# Tuning a minibinder against a plasmid stabilization protein

The target is a plasmid stabilization protein from unclassified Betaproteobacteria.

Target sequence: MPYSVRYKRAAAAEVETAVSRYAQPEINKAPEFVKDLERTESYLRTQPALYQRIDKDIHRAVLRRFPYSLFYVIEQDQVIVLAFMHQHQKALRREELIKH

Starting binder: MSKEELERIIEKIKEAKKEDPEIRKKIEKLLKMPEPARKMIVQLGLASDAYEDLGLTKEQQEGVIKNLDYVIEELKKQ

A model of the two together, with the target as the first chain:
Amino acid sequence: MPYSVRYKRAAAAEVETAVSRYAQPEINKAPEFVKDLERTESYLRTQPALYQRIDKDIHRAVLRRFPYSLFYVIEQDQVIVLAFMHQHQKALRREELIKH
Amino acid sequence: MSKEELERIIEKIKEAKKEDPEIRKKIEKLLKMPEPARKMIVQLGLASDAYEDLGLTKEQQEGVIKNLDYVIEELKKQ
């Protein structure tokens, strides 16, 4: 049975910021970025437990073509995305991600 | 969702755009983005409940997303 993917507001805002950045004319990579994110979300819907755990119950899915990661937990039949972060951003501890 | 209900929702969005500068800015930014980016941002709004500012119920928001191409074309007519 597929999982639903939901975003906390902070994570959704981080995705929106990244999408807006890649949509800028001088970069112009938004379609590719969206496709990479959508592919990653598809895997979360079917096999979310296969991605690496970085702390007890928190998983990290890395996009294939862009330097971003989704940090999420699995609660019953839901994937809840806590953060969406560039690989060069400071790593957050579990408690910081839960509060994020 | 009936076409009449969708048209009423579109009119609510147009009214909110006129009445609220922050909503107007968000809509205008979305209309300028490439379609894949626009669809992603709108879908994220539903997934995170960000559309409370527009006064739409979740059912209405889902109807907008299902008919997004039509809604976008109607919003461009202003």

All structures and binding outcomes below are computer predictions, not measurements.

## Binder helix 3

The first mutant, G45V, scored about level with the starting design. Neither glycine nor valine at this helix 3 position had a steady contact with the target, so the extra bulk added no packing. The start remained the running best.

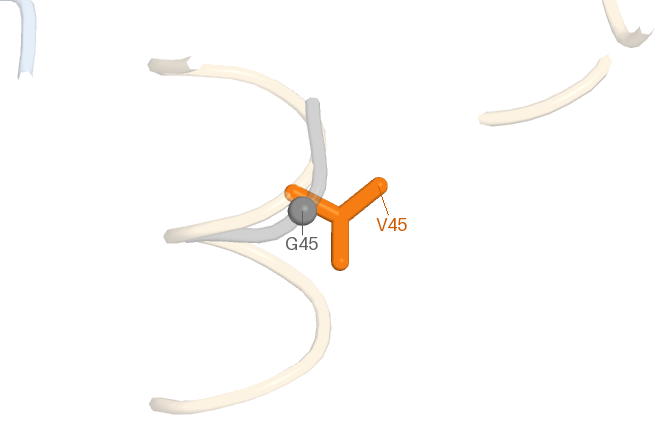
G45V, with no target residue near enough to draw; in the close-ups, the old side chain is gray, the new one orange and target residues blue. Dashes in these pictures mark polar contacts in a single prediction; the text goes by what most predictions agree on, which may be fewer bonds.

A37Y underperformed the start in silico. The binder's alanine had only grazed target V19, A30 and V34, and with tyrosine there the complex could not be modelled confidently. Light contact does not guarantee spare room, and the ring may have been too large for the gap.

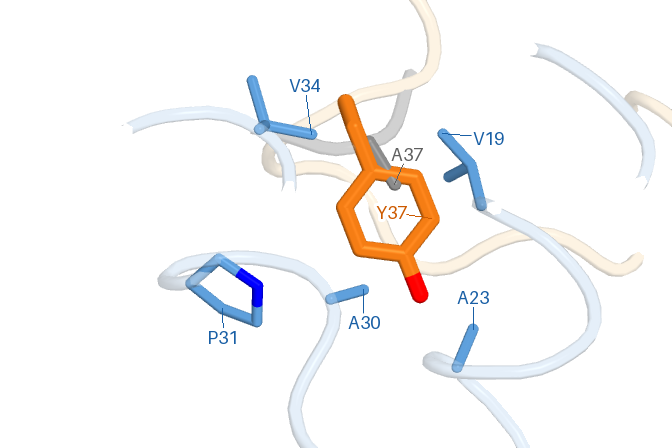
A37Y beside target V19, A23, A30, P31 and V34.

L44F also scored below the start. Leucine had nestled against target Y7 and V15, whereas phenylalanine gave no reliable binding arrangement. Both are hydrophobic, so the likely problem was the size and shape of a flat, rigid ring.

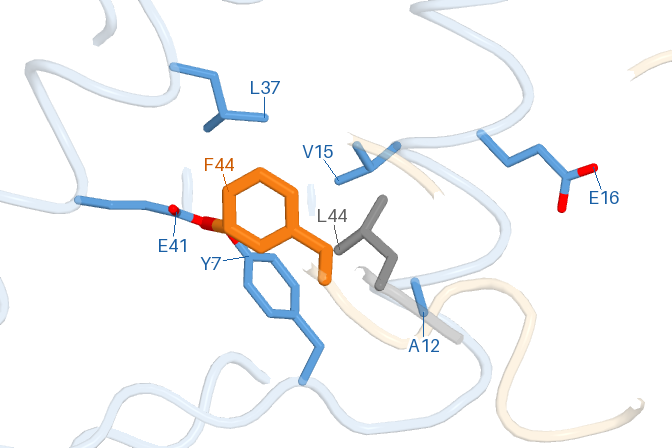
L44F among target Y7, A12, V15, E16, L37 and E41.

Combining M40L, I41G and A50K produced a mutant that scored below the start. Binder M40 had lain against target V34, L37 and E38, I41 against E16 and V19, and A50, in helix 4, had just brushed R9. The mutant's placement was too uncertain to read new contacts. Glycine removes packing and tends to weaken a helix, and lysine near arginine risks repulsion, but these possible causes could not be separated.

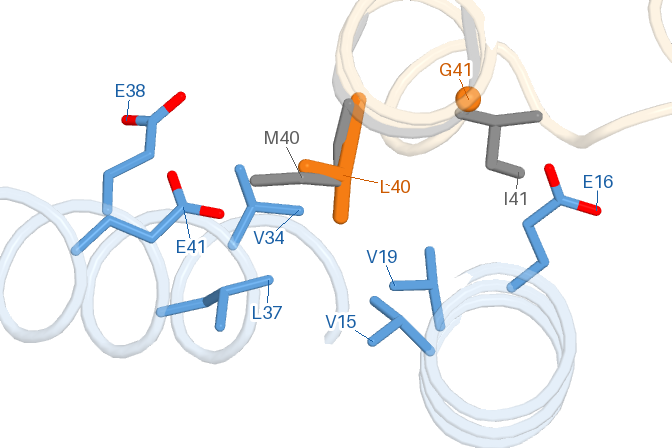
M40L and I41G with target V15, E16, V19, V34, L37, E38 and E41.

L46V scored far above the start and became the running best. Leucine had made no steady target contact, while the valine mutant formed a backbone hydrogen bond to R6, on the target's strand. Valine's side chain cannot hydrogen bond, so any effect was presumably indirect, perhaps a shift in how the end of helix 3 settled.

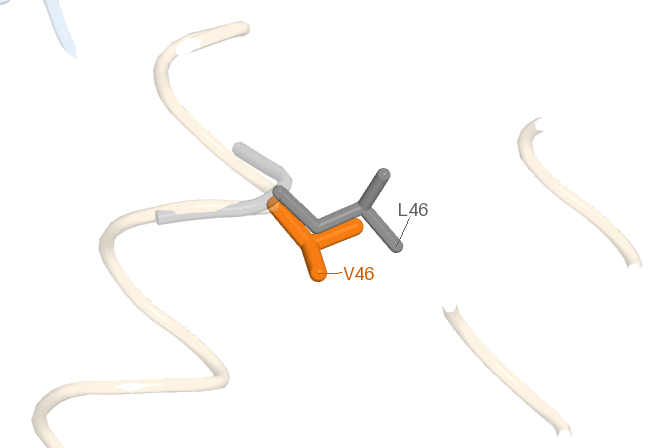
L46V, with no target residue close enough to be shown.

The next mutant added K17M, M40F and Q61M, and it outperformed the running best in silico. Positions 17 and 61, in helices 1 and 5, had no steady target contact before or after. F40 kept methionine's contacts with target V34, L37 and E38 and also reached E41, consistent with a ring covering more of this surface.

Elsewhere, binder K26 and D53 gained salt bridges to target E16 and R9 respectively, and A47 packed against Y7. Binder P34 and P36 lost packing around target A23, P31 and V34. No single substitution can take the credit, and all three were carried forward with V46.

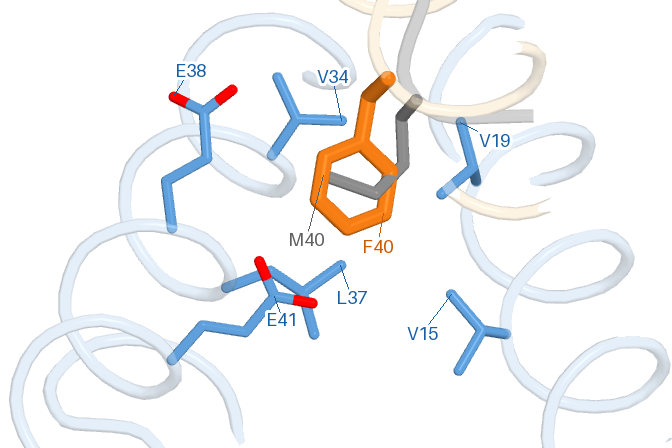
M40F facing target V15, V19, V34, L37, E38 and E41.

## Around target R6, Y7 and R9

With K26R, S48V and E52D, the design scored far below the running best. Arginine at binder position 26, in helix 2, preserved the salt bridge to target E16. Valine at 48 kept serine's packing on Y7 and added A12, but the backbone hydrogen bond to R9 disappeared. Aspartate at 52, one carbon shorter than glutamate, lost the salt bridge to R9.

Binder V46 and A47 also lost their backbone hydrogen bonds to target R6 and Y7, and A47 stopped packing on Y7. The whole polar network seems to have loosened, which a little extra hydrophobic contact did not offset.

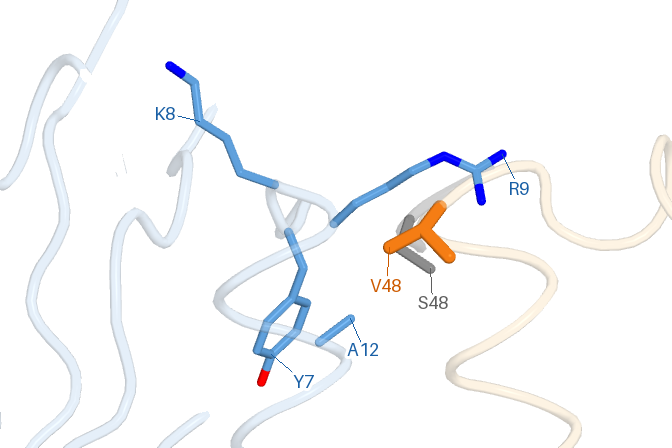
S48V next to target Y7, K8, R9 and A12.

E62K made no appreciable difference to the score and was not kept. Neither residue at this helix 5 position engaged the target steadily, which probably explains why even a charge reversal was tolerated.

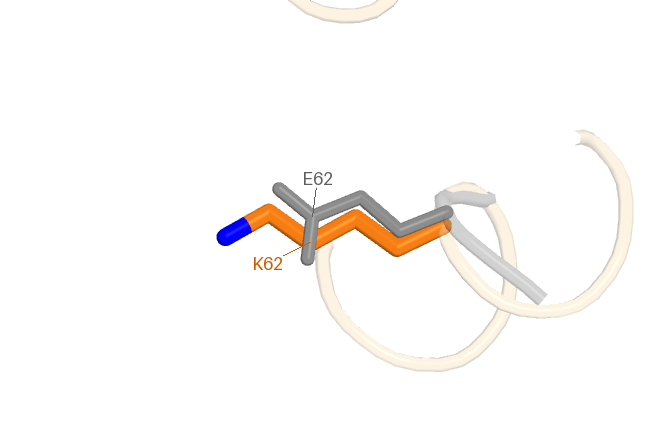
E62K, with no target residue within drawing range.

A mutant carrying M33L, S48T and D53I underperformed the running best in silico by a wide margin. In the binder's loop, the change at 33 moved its contact from target S20 to V19. T48 still lay against Y7 but lacked the hydrogen bond to R9, and uncharged I53 gave up the salt bridge to that arginine. The V46–R6 and D49–R9 binder–target backbone hydrogen bonds also went, along with A47's packing on Y7.

Threonine retains serine's hydroxyl, yet it lost the same bond as valine had. Both branch at the beta carbon, so position 48 may need a smaller side chain. However, both mutants also removed a salt bridge to R9, leaving the blame unresolved.

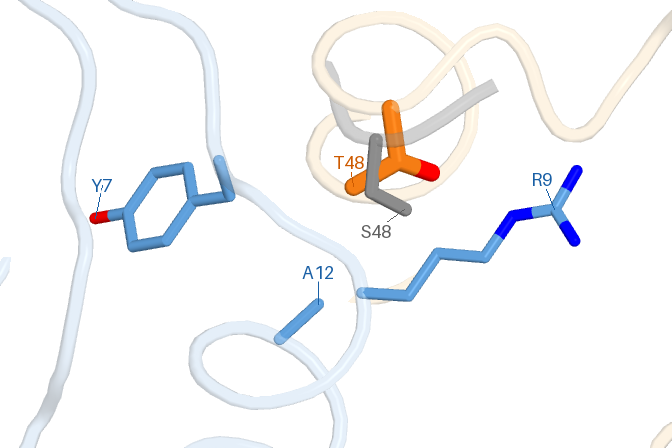
S48T alongside target Y7, R9 and A12.

I65V scored about the same as the running best, which stayed in place. Trimming one methyl group from this helix 5 residue neither made nor broke a steady contact between it and the target.

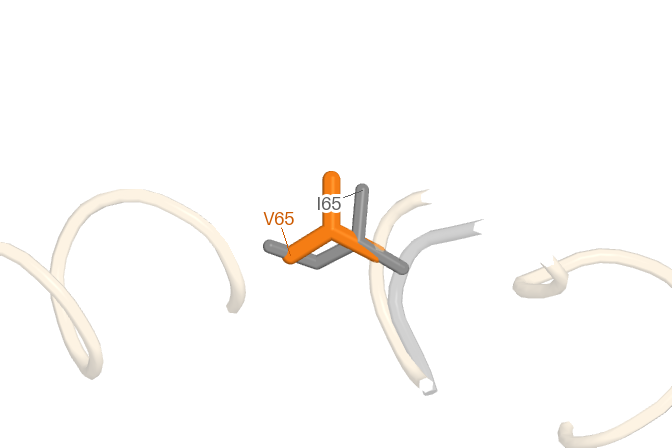
I65V, with no target residue nearby to display.

## The binder's contacts with the target helices

Together, P36I, I41L and A50L scored below the running best. Proline, early in helix 3, had only skimmed target P31 and V34, while isoleucine packed against both and against K35. L41 retained the contacts with target E16 and V19, and L50 pressed more closely on R9 than alanine had.

Despite this added packing, binder S48 lost its hydrogen bond to R9. Leucine at 50 may have crowded the arginine, or replacing proline may have altered the start of the helix.

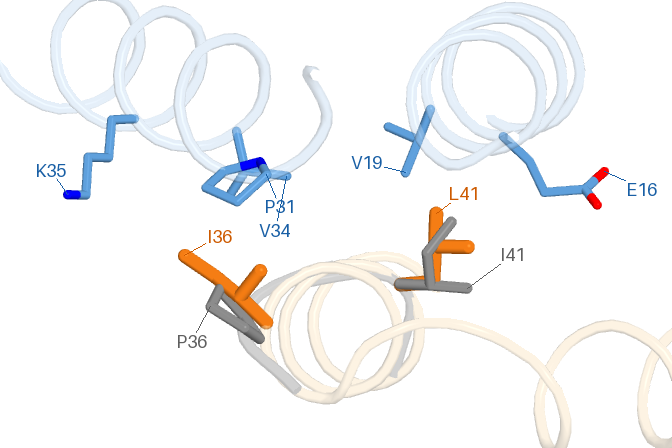
I41L and P36I with target E16, V19, P31, V34 and K35.

The P36D, A37I and A47M mutant likewise underperformed in silico. Binder D36 made only glancing contact with target P31, while I37 packed against A30, P31 and V34. M47 kept alanine's packing on Y7 and the bond between their backbones, but lost the backbone hydrogen bond to R6, as did neighboring V46.

Binder K29 gained a hydrogen bond to target S20 as M33 lost contact with it, and F40 exchanged E41 for V15. The larger side chains may have nudged helix 3 into a less favorable position.

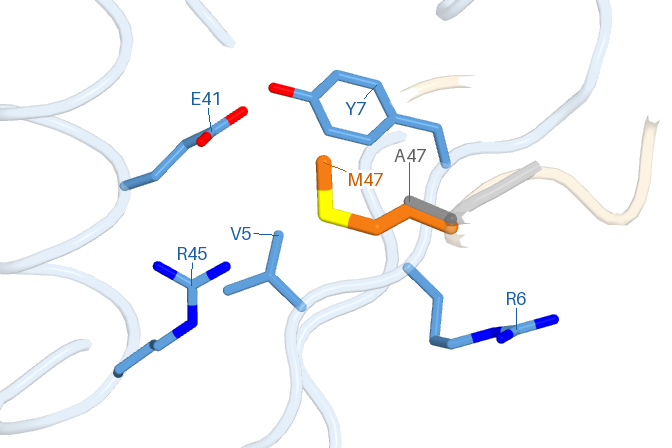
A47M near target V5, R6, Y7, E41 and R45.

Reverting three earlier substitutions with M17K, F40M and V46L scored about level with the running best, so the reversions were not adopted. Position 17 still had no steady contact. Binder M40 kept target V34, L37 and E38 but lost E41, and L46 retained the backbone hydrogen bond to R6. Binder P34 and P36 regained packing on A23 and P31, L44 lost A12, and K58 no longer sat near the like-charged R6.

Evidently neither F40 nor V46 was essential, and the bond to R6 did not require valine. This mutant differed from the start only by Q61M, and the contacts do not explain how that substitution could have preserved the earlier gains.

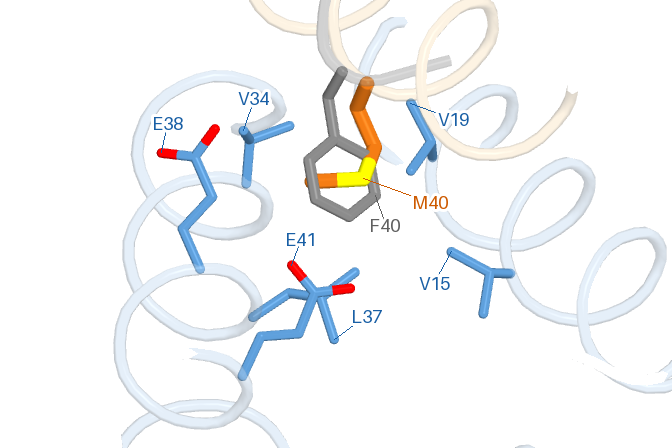
F40M against target V15, V19, V34, L37, E38 and E41.

## Binder helices 2 to 5

I72V left the score essentially unchanged and was set aside. As at position 65, neither isoleucine nor valine at this helix 5 site had steady contact with the target.

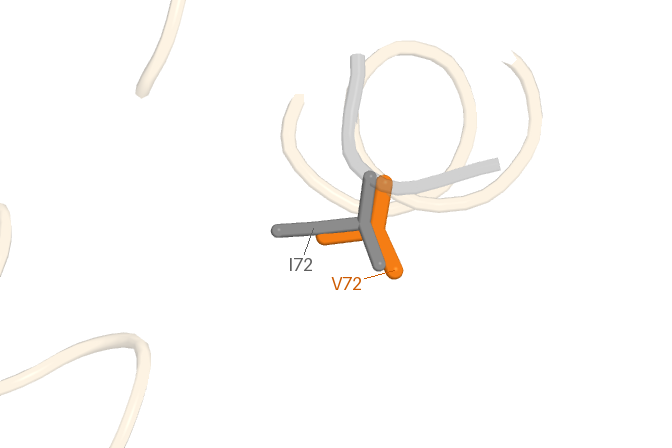
I72V, with no target residue close enough to appear.

When L30T, G45V and I72V were made together, the mutant scored above the running best and replaced it. None of the three positions touched the target steadily before or after, but binder M33 gained packing on target V19, and P36 on P31.

G45V and I72V had each been neutral alone, though G45V was tested in the starting design. That makes L30T, in helix 2, a candidate for adjusting the nearby loop, but it was never isolated and the combination may have mattered.

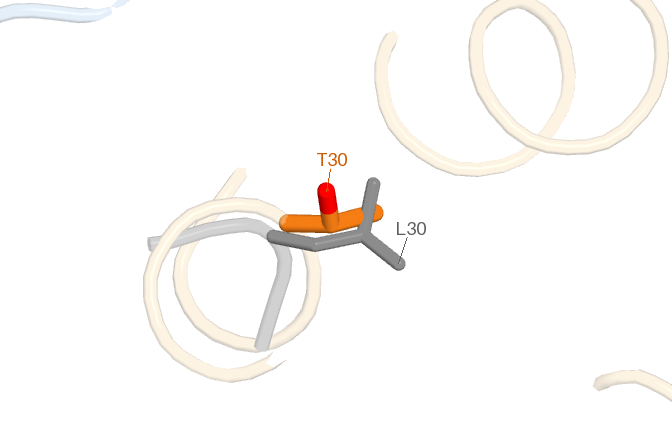
L30T, with no target residue near enough to include.

P36I, L44S and D53N sent the score far below the new running best. Binder P36 had packed on target P31, L44 had covered Y7, A12 and V15, and D53 had paired with R9. No trustworthy complex emerged for the mutant. Serine offers little hydrophobic surface and asparagine has no charge, so two anchors may have weakened at once.

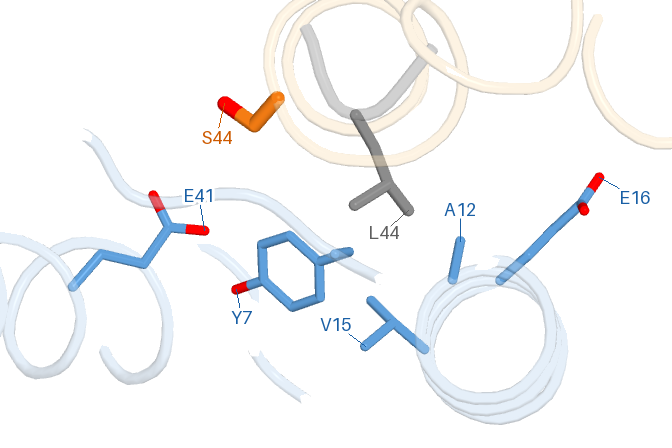
L44S surrounded by target Y7, A12, V15, E16 and E41.

The combination of K26E, F40L and A50H underperformed the running best in silico. Binder K26, by then only brushing target E16, became a negative charge beside another negative charge. L40 kept V34 and L37 and picked up V19, but lost E38 and E41. H50 packed against R9.

Binder M33 lost V19, A47 lost its packing on Y7, and P34 moved from P31 to A23. Charge repulsion and shorter reach at position 40 are both plausible causes.

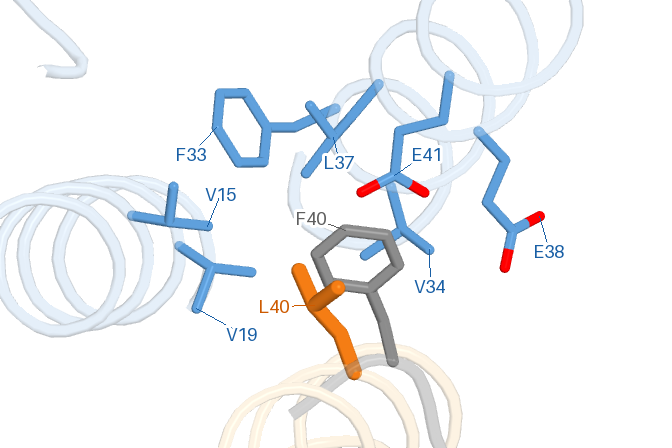
F40L with target V15, V19, F33, V34, L37, E38 and E41.

## What the predictions favor

The best design overall carried K17M, L30T, M40F, G45V, L46V, Q61M and I72V. It scored far above the start and had a confidently predicted interface.

Final binder: MSKEELERIIEKIKEAMKEDPEIRKKIEKTLKMPEPARKFIVQLVVASDAYEDLGLTKEQMEGVIKNLDYVVEELKKQ

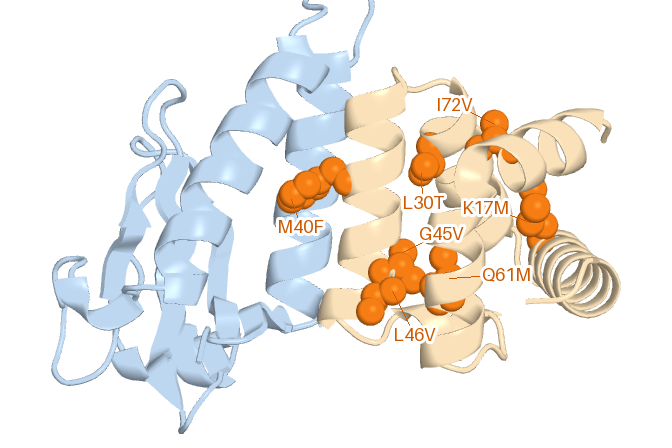
The final complex, with the target pale blue, the binder pale orange and side chains that differ from the start as orange spheres.

The predictions favor a well-fitted hydrophobic face on binder helix 3. That means phenylalanine or methionine at 40 against target V34, L37 and E38, isoleucine at 41 against E16 and V19, and leucine at 44 against Y7, A12 and V15. Binder M33, P34 and P36 cover the rim around target V19, S20 and P31.

Beside that face, the modelled interface relies on polar contacts. Binder positions 46 to 49 form backbone hydrogen bonds with target R6, Y7 and R9, favoring the small A47 and S48. Acidic side chains complement the arginines, with D49 pairing with R6 and D53 with R9 in the final design, and E52 with R9 in earlier ones.

The clearest things to avoid are tyrosine at binder position 37 and phenylalanine at 44, each unfavorable on its own. Evidence from combined substitutions also argues against beta branching at 48, bulk at 47 or 50, replacing P36, shrinking 41 or 44, shortening E52, neutralizing D53 and placing an acid near target E16. Extra packing did not improve predicted binding in the mutants that gave up hydrogen bonds to target R6, Y7 or R9.